The site on proteasome assembly chaperone 4 posed the problem of covering a largely nonpolar stretch of β-strands, set with aromatic rings and bordered by loops, while accommodating its scattered polar groups. The binder was a 93-residue minibinder. All structures and binding effects described here were model predictions and should not be mistaken for experimental findings.

Target sequence: MALLKPTELSFPLPKLSHVNLHIHLTCLATSTLIFLTTTSIGDSNVARPMGSFVYAMPDNSNEKSTICSTLYSSPTSIDYATRTARILARRMSIPVYVGCSADFSGMMVEEETEGLTKVVNTIMAEWEKQRQS

Starting binder sequence: NKKKKNSPFPFGEYFIQIVPIFAKAKKKGISEKLAKRLSNLLVDILEVYKEVGDISKKELKEIKKEIEKNKSLFSKKKYKKLIKSVDEMIKEA

Modelled complex:
């Protein structure tokens, strides 16, 4: 089993550039571990809870659906964590774990959706890159 | 050029939180396959973060206490491996 070092990635939200979305990606031998959080410029250095923690995997017996289990739920992040986990499990075809304390409260649905798309694309690009090395 | 400690992710606190969350999920009746995957994940996380070195000695001691409190999450073999890994990390922290 080959263990890869964690990779941290970040980007400003497309329409709210003073808010950064941070990704921690660990590509394990047979699964992928992801943590997501947001920070704002000028925020104090306060420790953040992990937020929601979900597990997803492909369900090959049921028309490419996913099996998803919520291990811990936080109201502000559970939907984002679950959507991220389900998409990535399908794309990667392996189990995915997502811990998420990202907070999009007060943002427009379009901003949240664009952030999700960029999160998924960013993670997939790095995951595919690491598989080729 | 060693890894910097400016990460927005407080991984020590995450690991302290993850152990009882997984133990509670197992007691609530997740499948045996998922329970095994969760215990494997904890082993893998510690192996990865042993090399990264971002977890303080204080946090490692708390993680050890959570593992000890939640023995039933792990097989005997995995429990021994986790405790050994954490003890090695504490020595080096």
């Amino acid at each position: 089993m080959a263990l890869l070092k964690p990779t941290e990635l970040s980007f400003p939200l497309p329409k709210l550039s003073h808010v950064n979305l941070h990704i921690h990606l660990t590509c394990l031998a047979t699964s992928t571990l992801i943590f997501l959080t947001t920070t704002s410029i000028g925020d104090s250095n306060v420790a953040r809870p992990m937020g929601s923690f979900v597990y997803a995997m492909p369900d090959n017996s049921n028309e490419k659906s996913t099996i998803c289990s919520t291990l811990y739920s936080s109201p502000t992040s559970i939907d984002y964590a679950t959507r991220t986990a389900r998409i990535l499990a399908r794309r990667m075809s392996i189990p995915v774990y997502v811990g998420c304390s990202a907070d999009f409260s007060g943002m427009m649905v379009e901003e949240e959706t664009e952030g999700l798309t960029k999160v998924v694309n960013t993670i997939m690009a790095e995951w595919e890159k690491q598989r080729q090395s | 050029n060693k890894k910097k400690k400016n990460s927005p992710f407080p991984f020590g606190e995450y690991f302290i939180q993850i152990v009882p969350i997984f133990a509670k999920a197992k007691k609530k009746g997740i499948s045996e396959k998922l329970a095994k995957r969760l215990s494997n994940l904890l082993v893998d996380i510690l192996e990865v973060y042993k090399e990264v070195g971002d977890i303080s000695k204080k946090e490692l001691k708390e993680i050890k206490k959570e593992i000890e409190k939640n023995k039933s999450l792990f097989s005997k073999k995995k429990y021994k491996k986790l405790i050994k890994s954490v003890d090695e990390m504490i020595k080096e922290a």

At the start, the binder's N-terminal loop lay against the target strands around H22 and T37. Its first helix ran past target F35, M50 and L71, and its second stretched from target Y55 and Y97 to P6. Each variant was made from, and compared with, the parent sequence, meaning the best design up to that point.

The predicted grip of the F9P, E13D, I21T, L34M variant on the target loosened. Binder F9 had nestled among target E8, H22, I23, H24, F35, L36 and T37, whereas proline reached only T37 and R48, and the pose shifted. In the helices, binder D13 settled against target A47, T21 traded target L71 for M50 and F53, and M34 added target L71. Losing the phenyl ring was a plausible cause, though the substitutions were not separated.

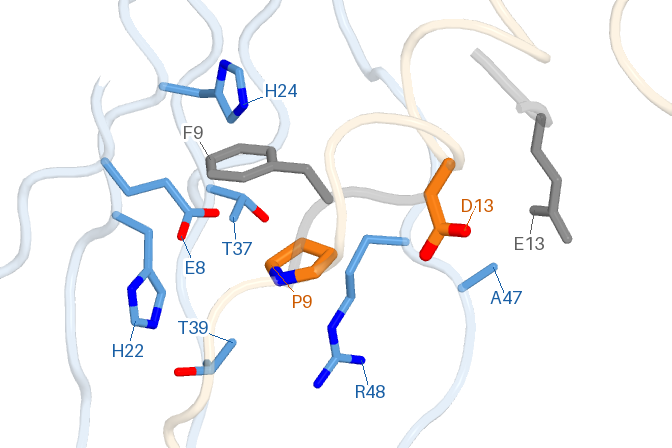
F9P and E13D near target H22, H24, T37, A47 and R48, with old side chains gray, new ones orange and target residues blue. The close-ups each come from a single predicted structure, whose polar contacts are dashed; a bond that most other predictions lack is treated as absent in the text.

In the presence of Y49K, predicted binding appeared unaffected. The second-helix tyrosine had rested on target P6 and H24 and hydrogen-bonded to the histidine, while lysine only grazed H24. Those interactions seemed to contribute little, and the parent was kept.

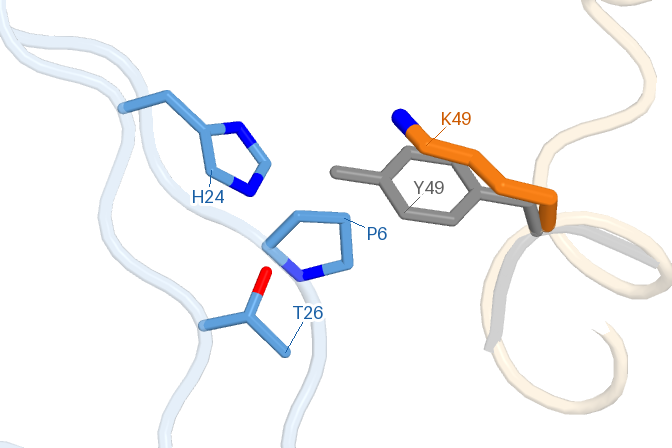
Y49K with target P6, H24 and T26.

Once L41P was made, the modelled interaction was undermined. Proline kept the leucine's contact with target Y97 and added L28, but binder R37 and D44 lost their packing on target Y55 and L28. Proline lacks a backbone NH, so it may have distorted the second helix.

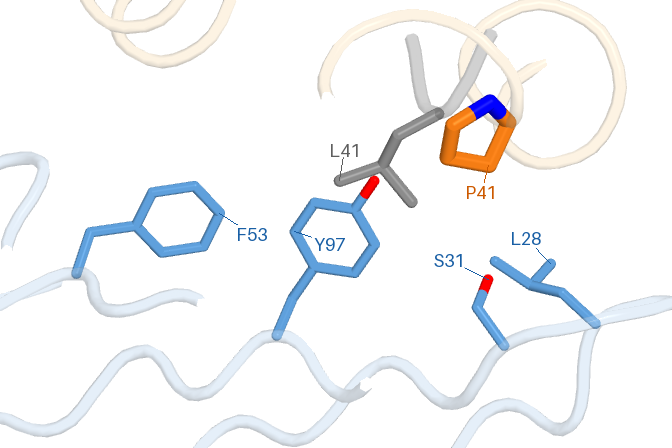
L41P with target L28, S31, F53 and Y97.

The computed effect of D44A, judged against the parent, was neutral. The second-helix aspartate had leaned on target L28, which alanine hardly reached. A carboxylate is an indifferent partner for leucine, so there was probably little to lose.

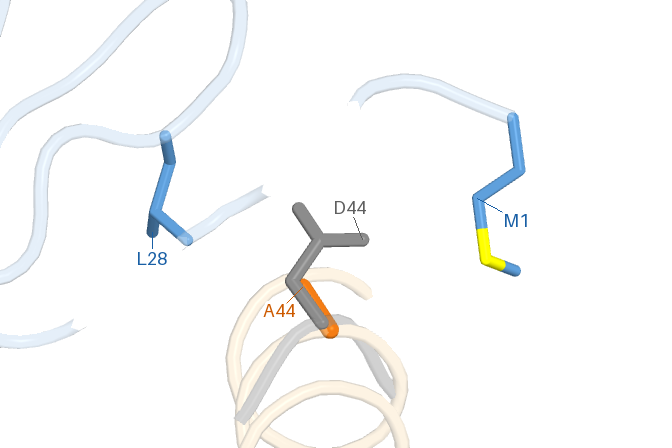
D44A with target M1 and L28.

The P20Q variant was predicted to be a better binder than the parent. Neither residue at this first-helix position made steady contact with the target. Nearby, binder Q17 gained packing on target M50 and I18 on target F35 and F53, while binder F11 and F22 lost contacts. Restoring a backbone NH may have let the helix seat more favorably. This variant became the parent sequence.

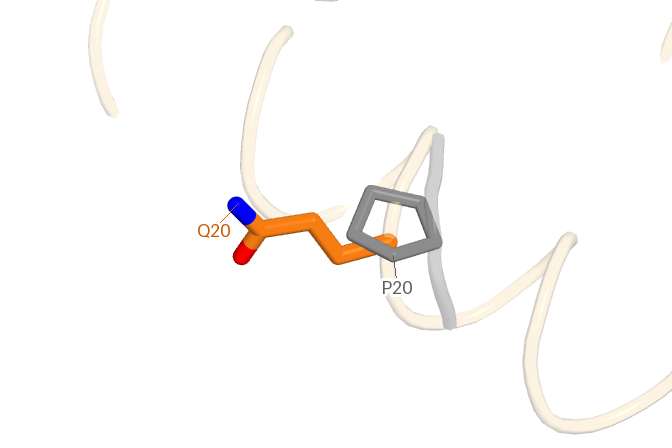
P20Q, with no target residue close enough to be drawn.

By the model's reckoning, the K4R, I45M, V52E, D54L variant was about as good a binder as the new parent. In the second helix, M45 and E52 kept their predecessors' contacts with target L33 and P6, respectively. In the loops, binder R4 stayed clear of the target and L54 only brushed target P6. The set was not retained.

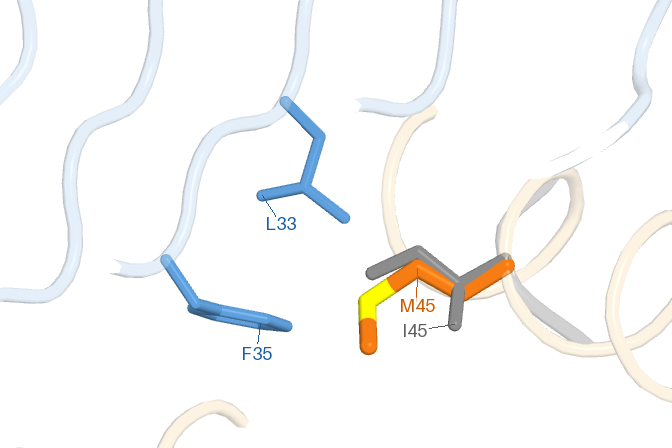
I45M with target L33 and F35.

The modelled grip of the L38I, D44E, I45T, E47R variant neither tightened nor loosened. Along the second helix, I38 kept target L71 but lost Y97, E44 and T45 still met target L28 and L33, and position 47 remained out of contact. New contacts from binder R37 and L41 may have offset the loss.

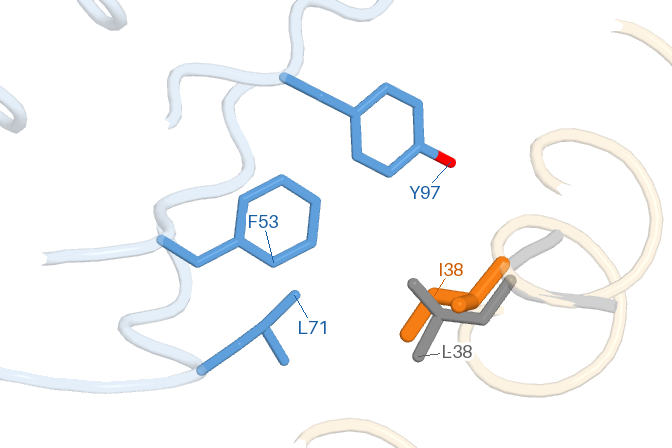
L38I with target F53, L71 and Y97.

With S85T present, computed binding appeared unchanged. Neither residue at this fourth-helix position engaged the target. Elsewhere, binder F11 regained target H24 and F35 while binder Y49 lost its contacts, a rearrangement with no obvious link to so remote a substitution.

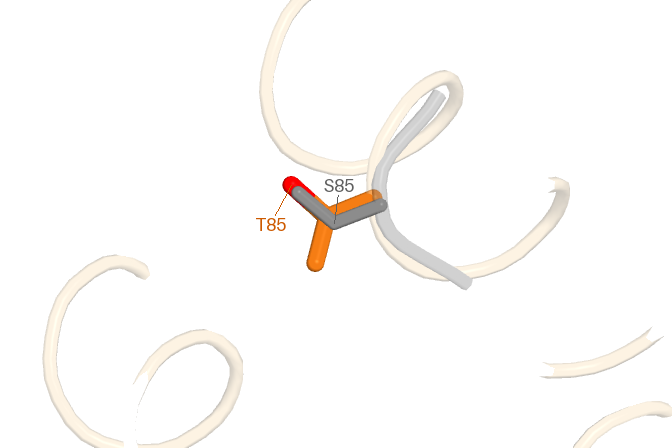
S85T, with no target residue near enough to be shown.

Once V52E was made alone, the predicted interaction was preserved as in the parent. Glutamate, near the end of the second helix, rested on target P6 as valine had, presumably through its methylene groups. Binder F11 again gained contacts as Y49 lost them.

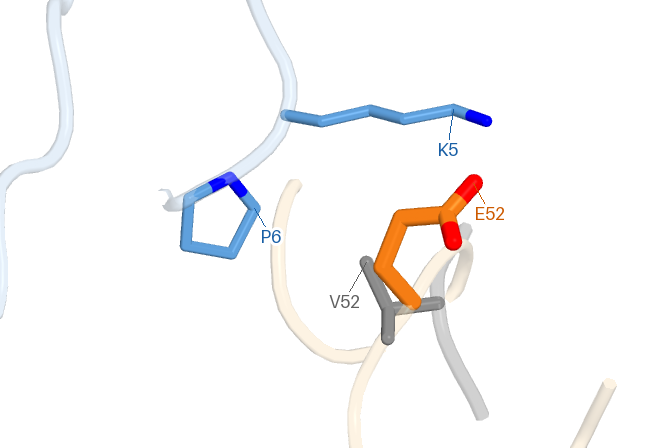
V52E with target K5 and P6.

The effect of F9S on predicted binding was a reduction. Serine held none of the phenylalanine's contacts, and the neighboring loop let go too: binder S7 lost its hydrogen bond to target E8, and P8 left target H22 and T37. This single substitution suggested that the ring anchored the loop, consistent with the earlier F9P-containing variant.

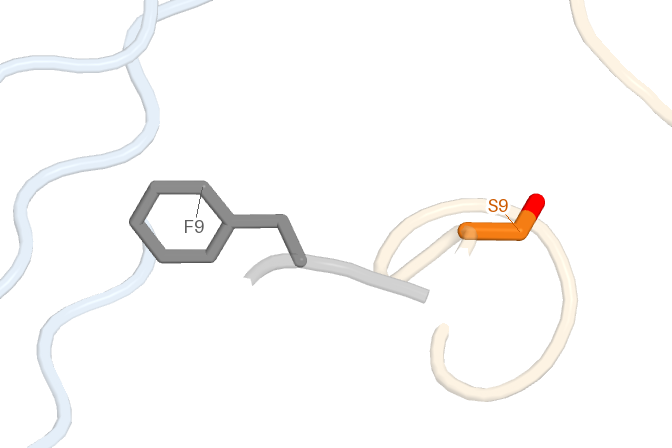
F9S, with the old binder laid onto the new pose and no target residue close enough to be drawn.

The Y14K, R37I, L38A, L41E variant was modelled as a worse binder than the parent. In the first helix, Y14 had covered target F35, P49 and M50; lysine kept only F35, adding a hydrogen bond to the target R48 backbone. In the second, I37 lost the arginine's hydrogen bond to target Y55, A38 withdrew from target L71 and Y97, and E41 hydrogen-bonded to target S31 and Y97. The new polar bonds apparently did not repay the lost packing, though no one substitution could be blamed.

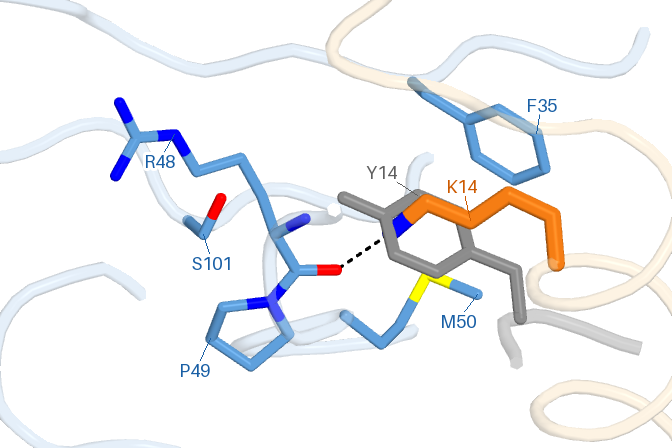
Y14K with target F35, R48, P49, M50 and S101.

By the model's reckoning, the Y14H variant bound about as well as the parent. Histidine gave up target P49 but still lay against F35 and M50, suggesting that a smaller aromatic ring could do most of the tyrosine's work. The parent kept Y14.

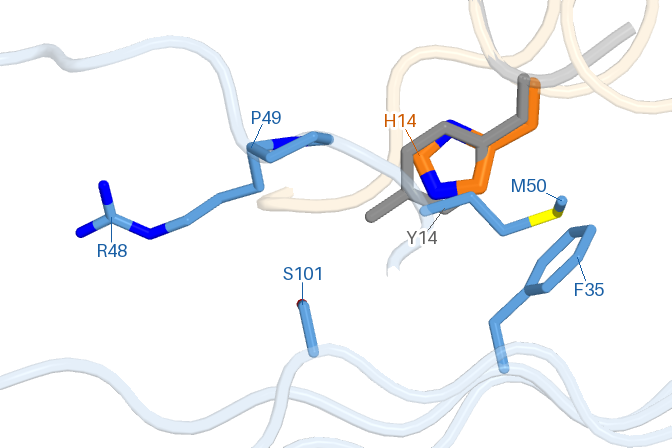
Y14H with target F35, R48, P49, M50 and S101.

The computed grip of the D44I variant was neither tighter nor looser. Isoleucine might have suited target L28 chemically, but it made only glancing contact where aspartate had packed. As with alanine, the position seemed to matter little.

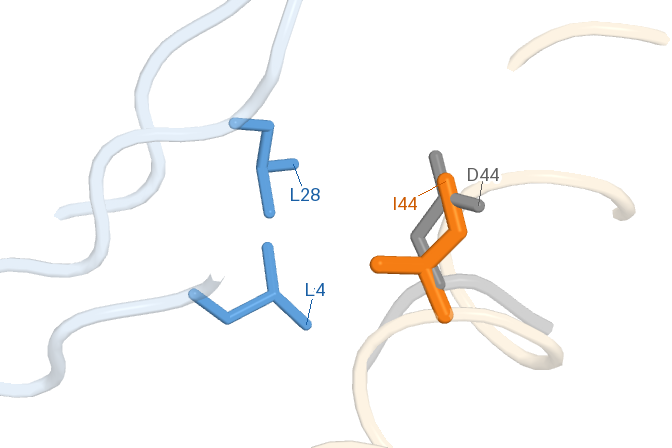
D44I with target L4 and L28.

In the presence of Q17N, L34V, R37F and L41F, predicted binding appeared diminished. The shorter N17 lost the glutamine's hydrogen bond to the target M50 backbone and its packing on P49, scarcely reaching M50. Binder V34 and F37 both left target Y55, the latter moving to M57, while F41 spread over target L28, L33, F53 and Y97. Uncovering Y55 and retreating from the M50 loop were both possible causes.

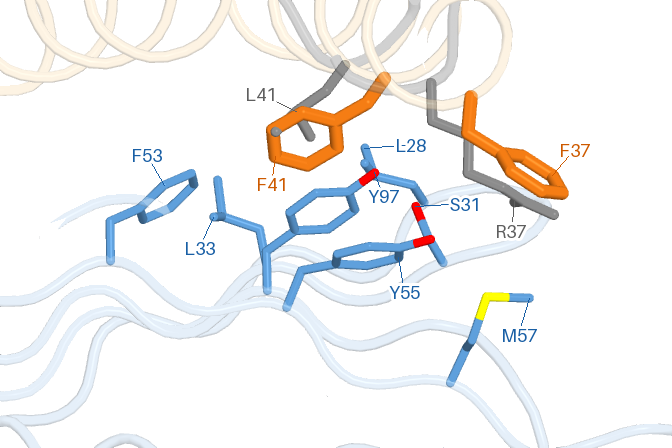
L41F and R37F with target L28, L33, F53, Y55, M57 and Y97.

Once Y14N was made, the computed interaction was weakened. Asparagine touched target F35 and hydrogen-bonded to the M50 backbone, but no longer packed on P49 or M50. Since histidine had been tolerated, a ring spanning F35 and M50 seemed worth more than this hydrogen bond.

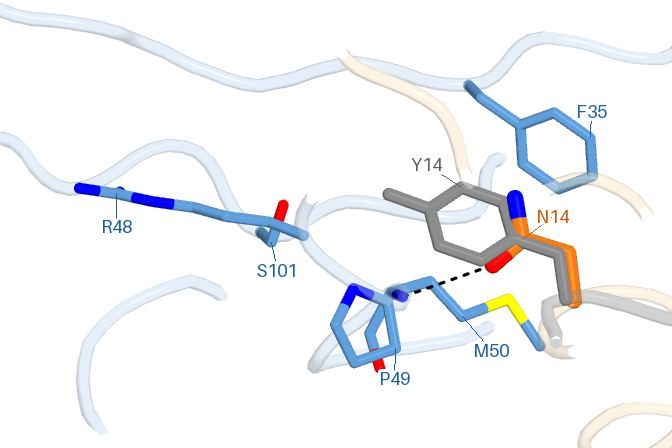
Y14N with target F35, R48, P49, M50 and S101.

The modelled effect of L41F alone was neutral. The ring added target L28, L33 and F53 to the leucine's contact with Y97, while binder Q17 lost its hydrogen bond to target M50 and I18 left target F35. Broader contact thus brought no net gain, and the earlier loss with F41 more likely involved the accompanying substitutions.

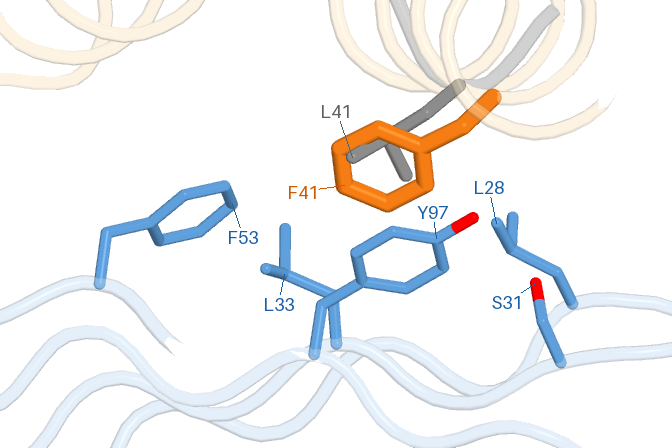
L41F with target L28, S31, L33, F53 and Y97.

The K3N, F11L, R37A, V52E variant was predicted to bind better than the parent. At the start of the first helix, L11 packed on target H24 and F35, where the parent's F11 had no steady contact. Binder A37 gave up the arginine's hydrogen bond to target Y55 but still packed there, and its backbone hydrogen-bonded to target Y97. Binder N3 stayed out of contact, and E52 remained on target P6. Binder P8 and Y14 also gained hydrogen bonds to the backbone of target R48 and P49, respectively. V52E had been neutral alone, making F11L and R37A plausible contributors, but neither was isolated. All four were carried into the new parent sequence.

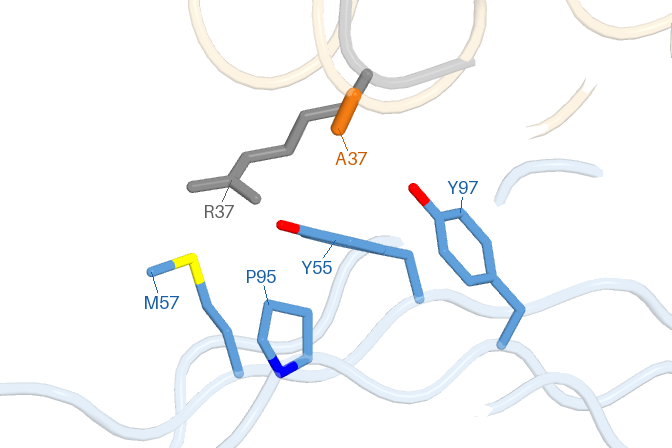
R37A with target Y55, M57, P95 and Y97.

By the model's reckoning, the N6H, F9W, Y14D, L41V variant was a far weaker binder than this parent. Binder H6 lost target N45 and V41 lost target L33, whereas W9 kept the phenylalanine's partners. D14 retained only target F35, surrendering P49, M50 and the hydrogen bonds to that loop's backbone. A short, charged side chain on this nonpolar patch was a likely contributor, in line with Y14N, but was not tested alone.

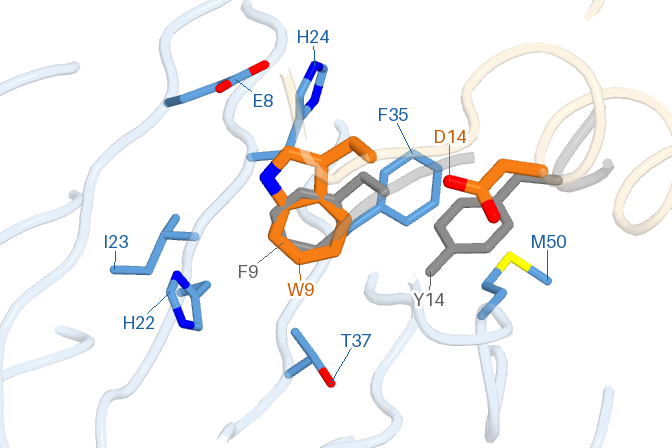
F9W and Y14D with target E8, H22, H24, F35, T37 and M50.

The predicted grip of the F9W variant neither tightened nor loosened. Tryptophan met the same target residues as phenylalanine, although binder P8 lost its hold on target H22, T37 and R48. The site evidently accepted a larger ring, so F9W by itself did not account for the preceding large loss. The parent kept F9.

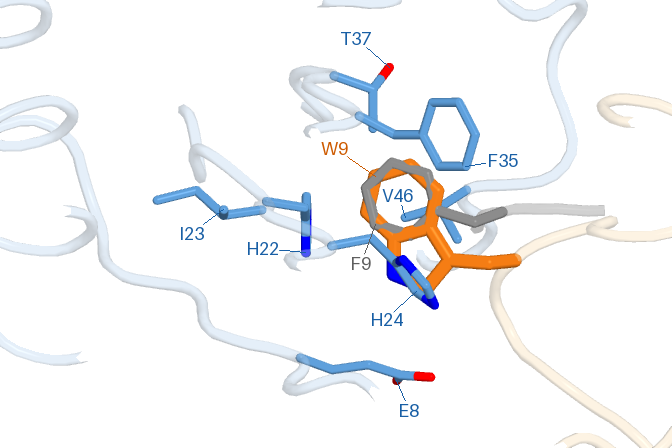
F9W with target E8, H22, I23, H24, F35, T37 and V46.

The best design overall carried K3N, F11L, P20Q, R37A and V52E. It was predicted to bind far better than the starting design, with a confidently modelled interface.

Final binder sequence: NKNKKNSPFPLGEYFIQIVQIFAKAKKKGISEKLAKALSNLLVDILEVYKEEGDISKKELKEIKKEIEKNKSLFSKKKYKKLIKSVDEMIKEA

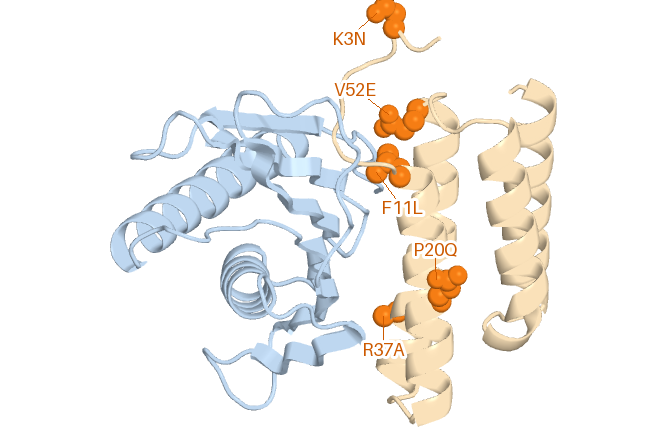
The final complex, with the target pale blue, the binder pale orange and the side chains that differ from the start as orange spheres.

For this target, the predictions favored two aromatic anchors on the binder: phenylalanine or tryptophan at position 9, among target H22, H24, F35 and T37, and tyrosine or histidine at position 14, across target F35 and M50. Around them, the best design used aliphatic side chains, with L11 on target H24 and F35, I18 and I21 across target M50, F53, L71 and Y72, and L34, A37, L38 and L41 over target Y55, L71 and Y97. Support for these was less direct, coming mostly from contacts and combined substitutions. Binder position 41 accepted leucine or phenylalanine, while positions 44, 49 and 52 tolerated quite different chemistries.

The predictions disfavored small polar residues at either anchor, and proline at binder positions 20 and 41 within the contacting helices. Variants that gained hydrogen bonds while giving up nonpolar packing were also predicted to bind less well.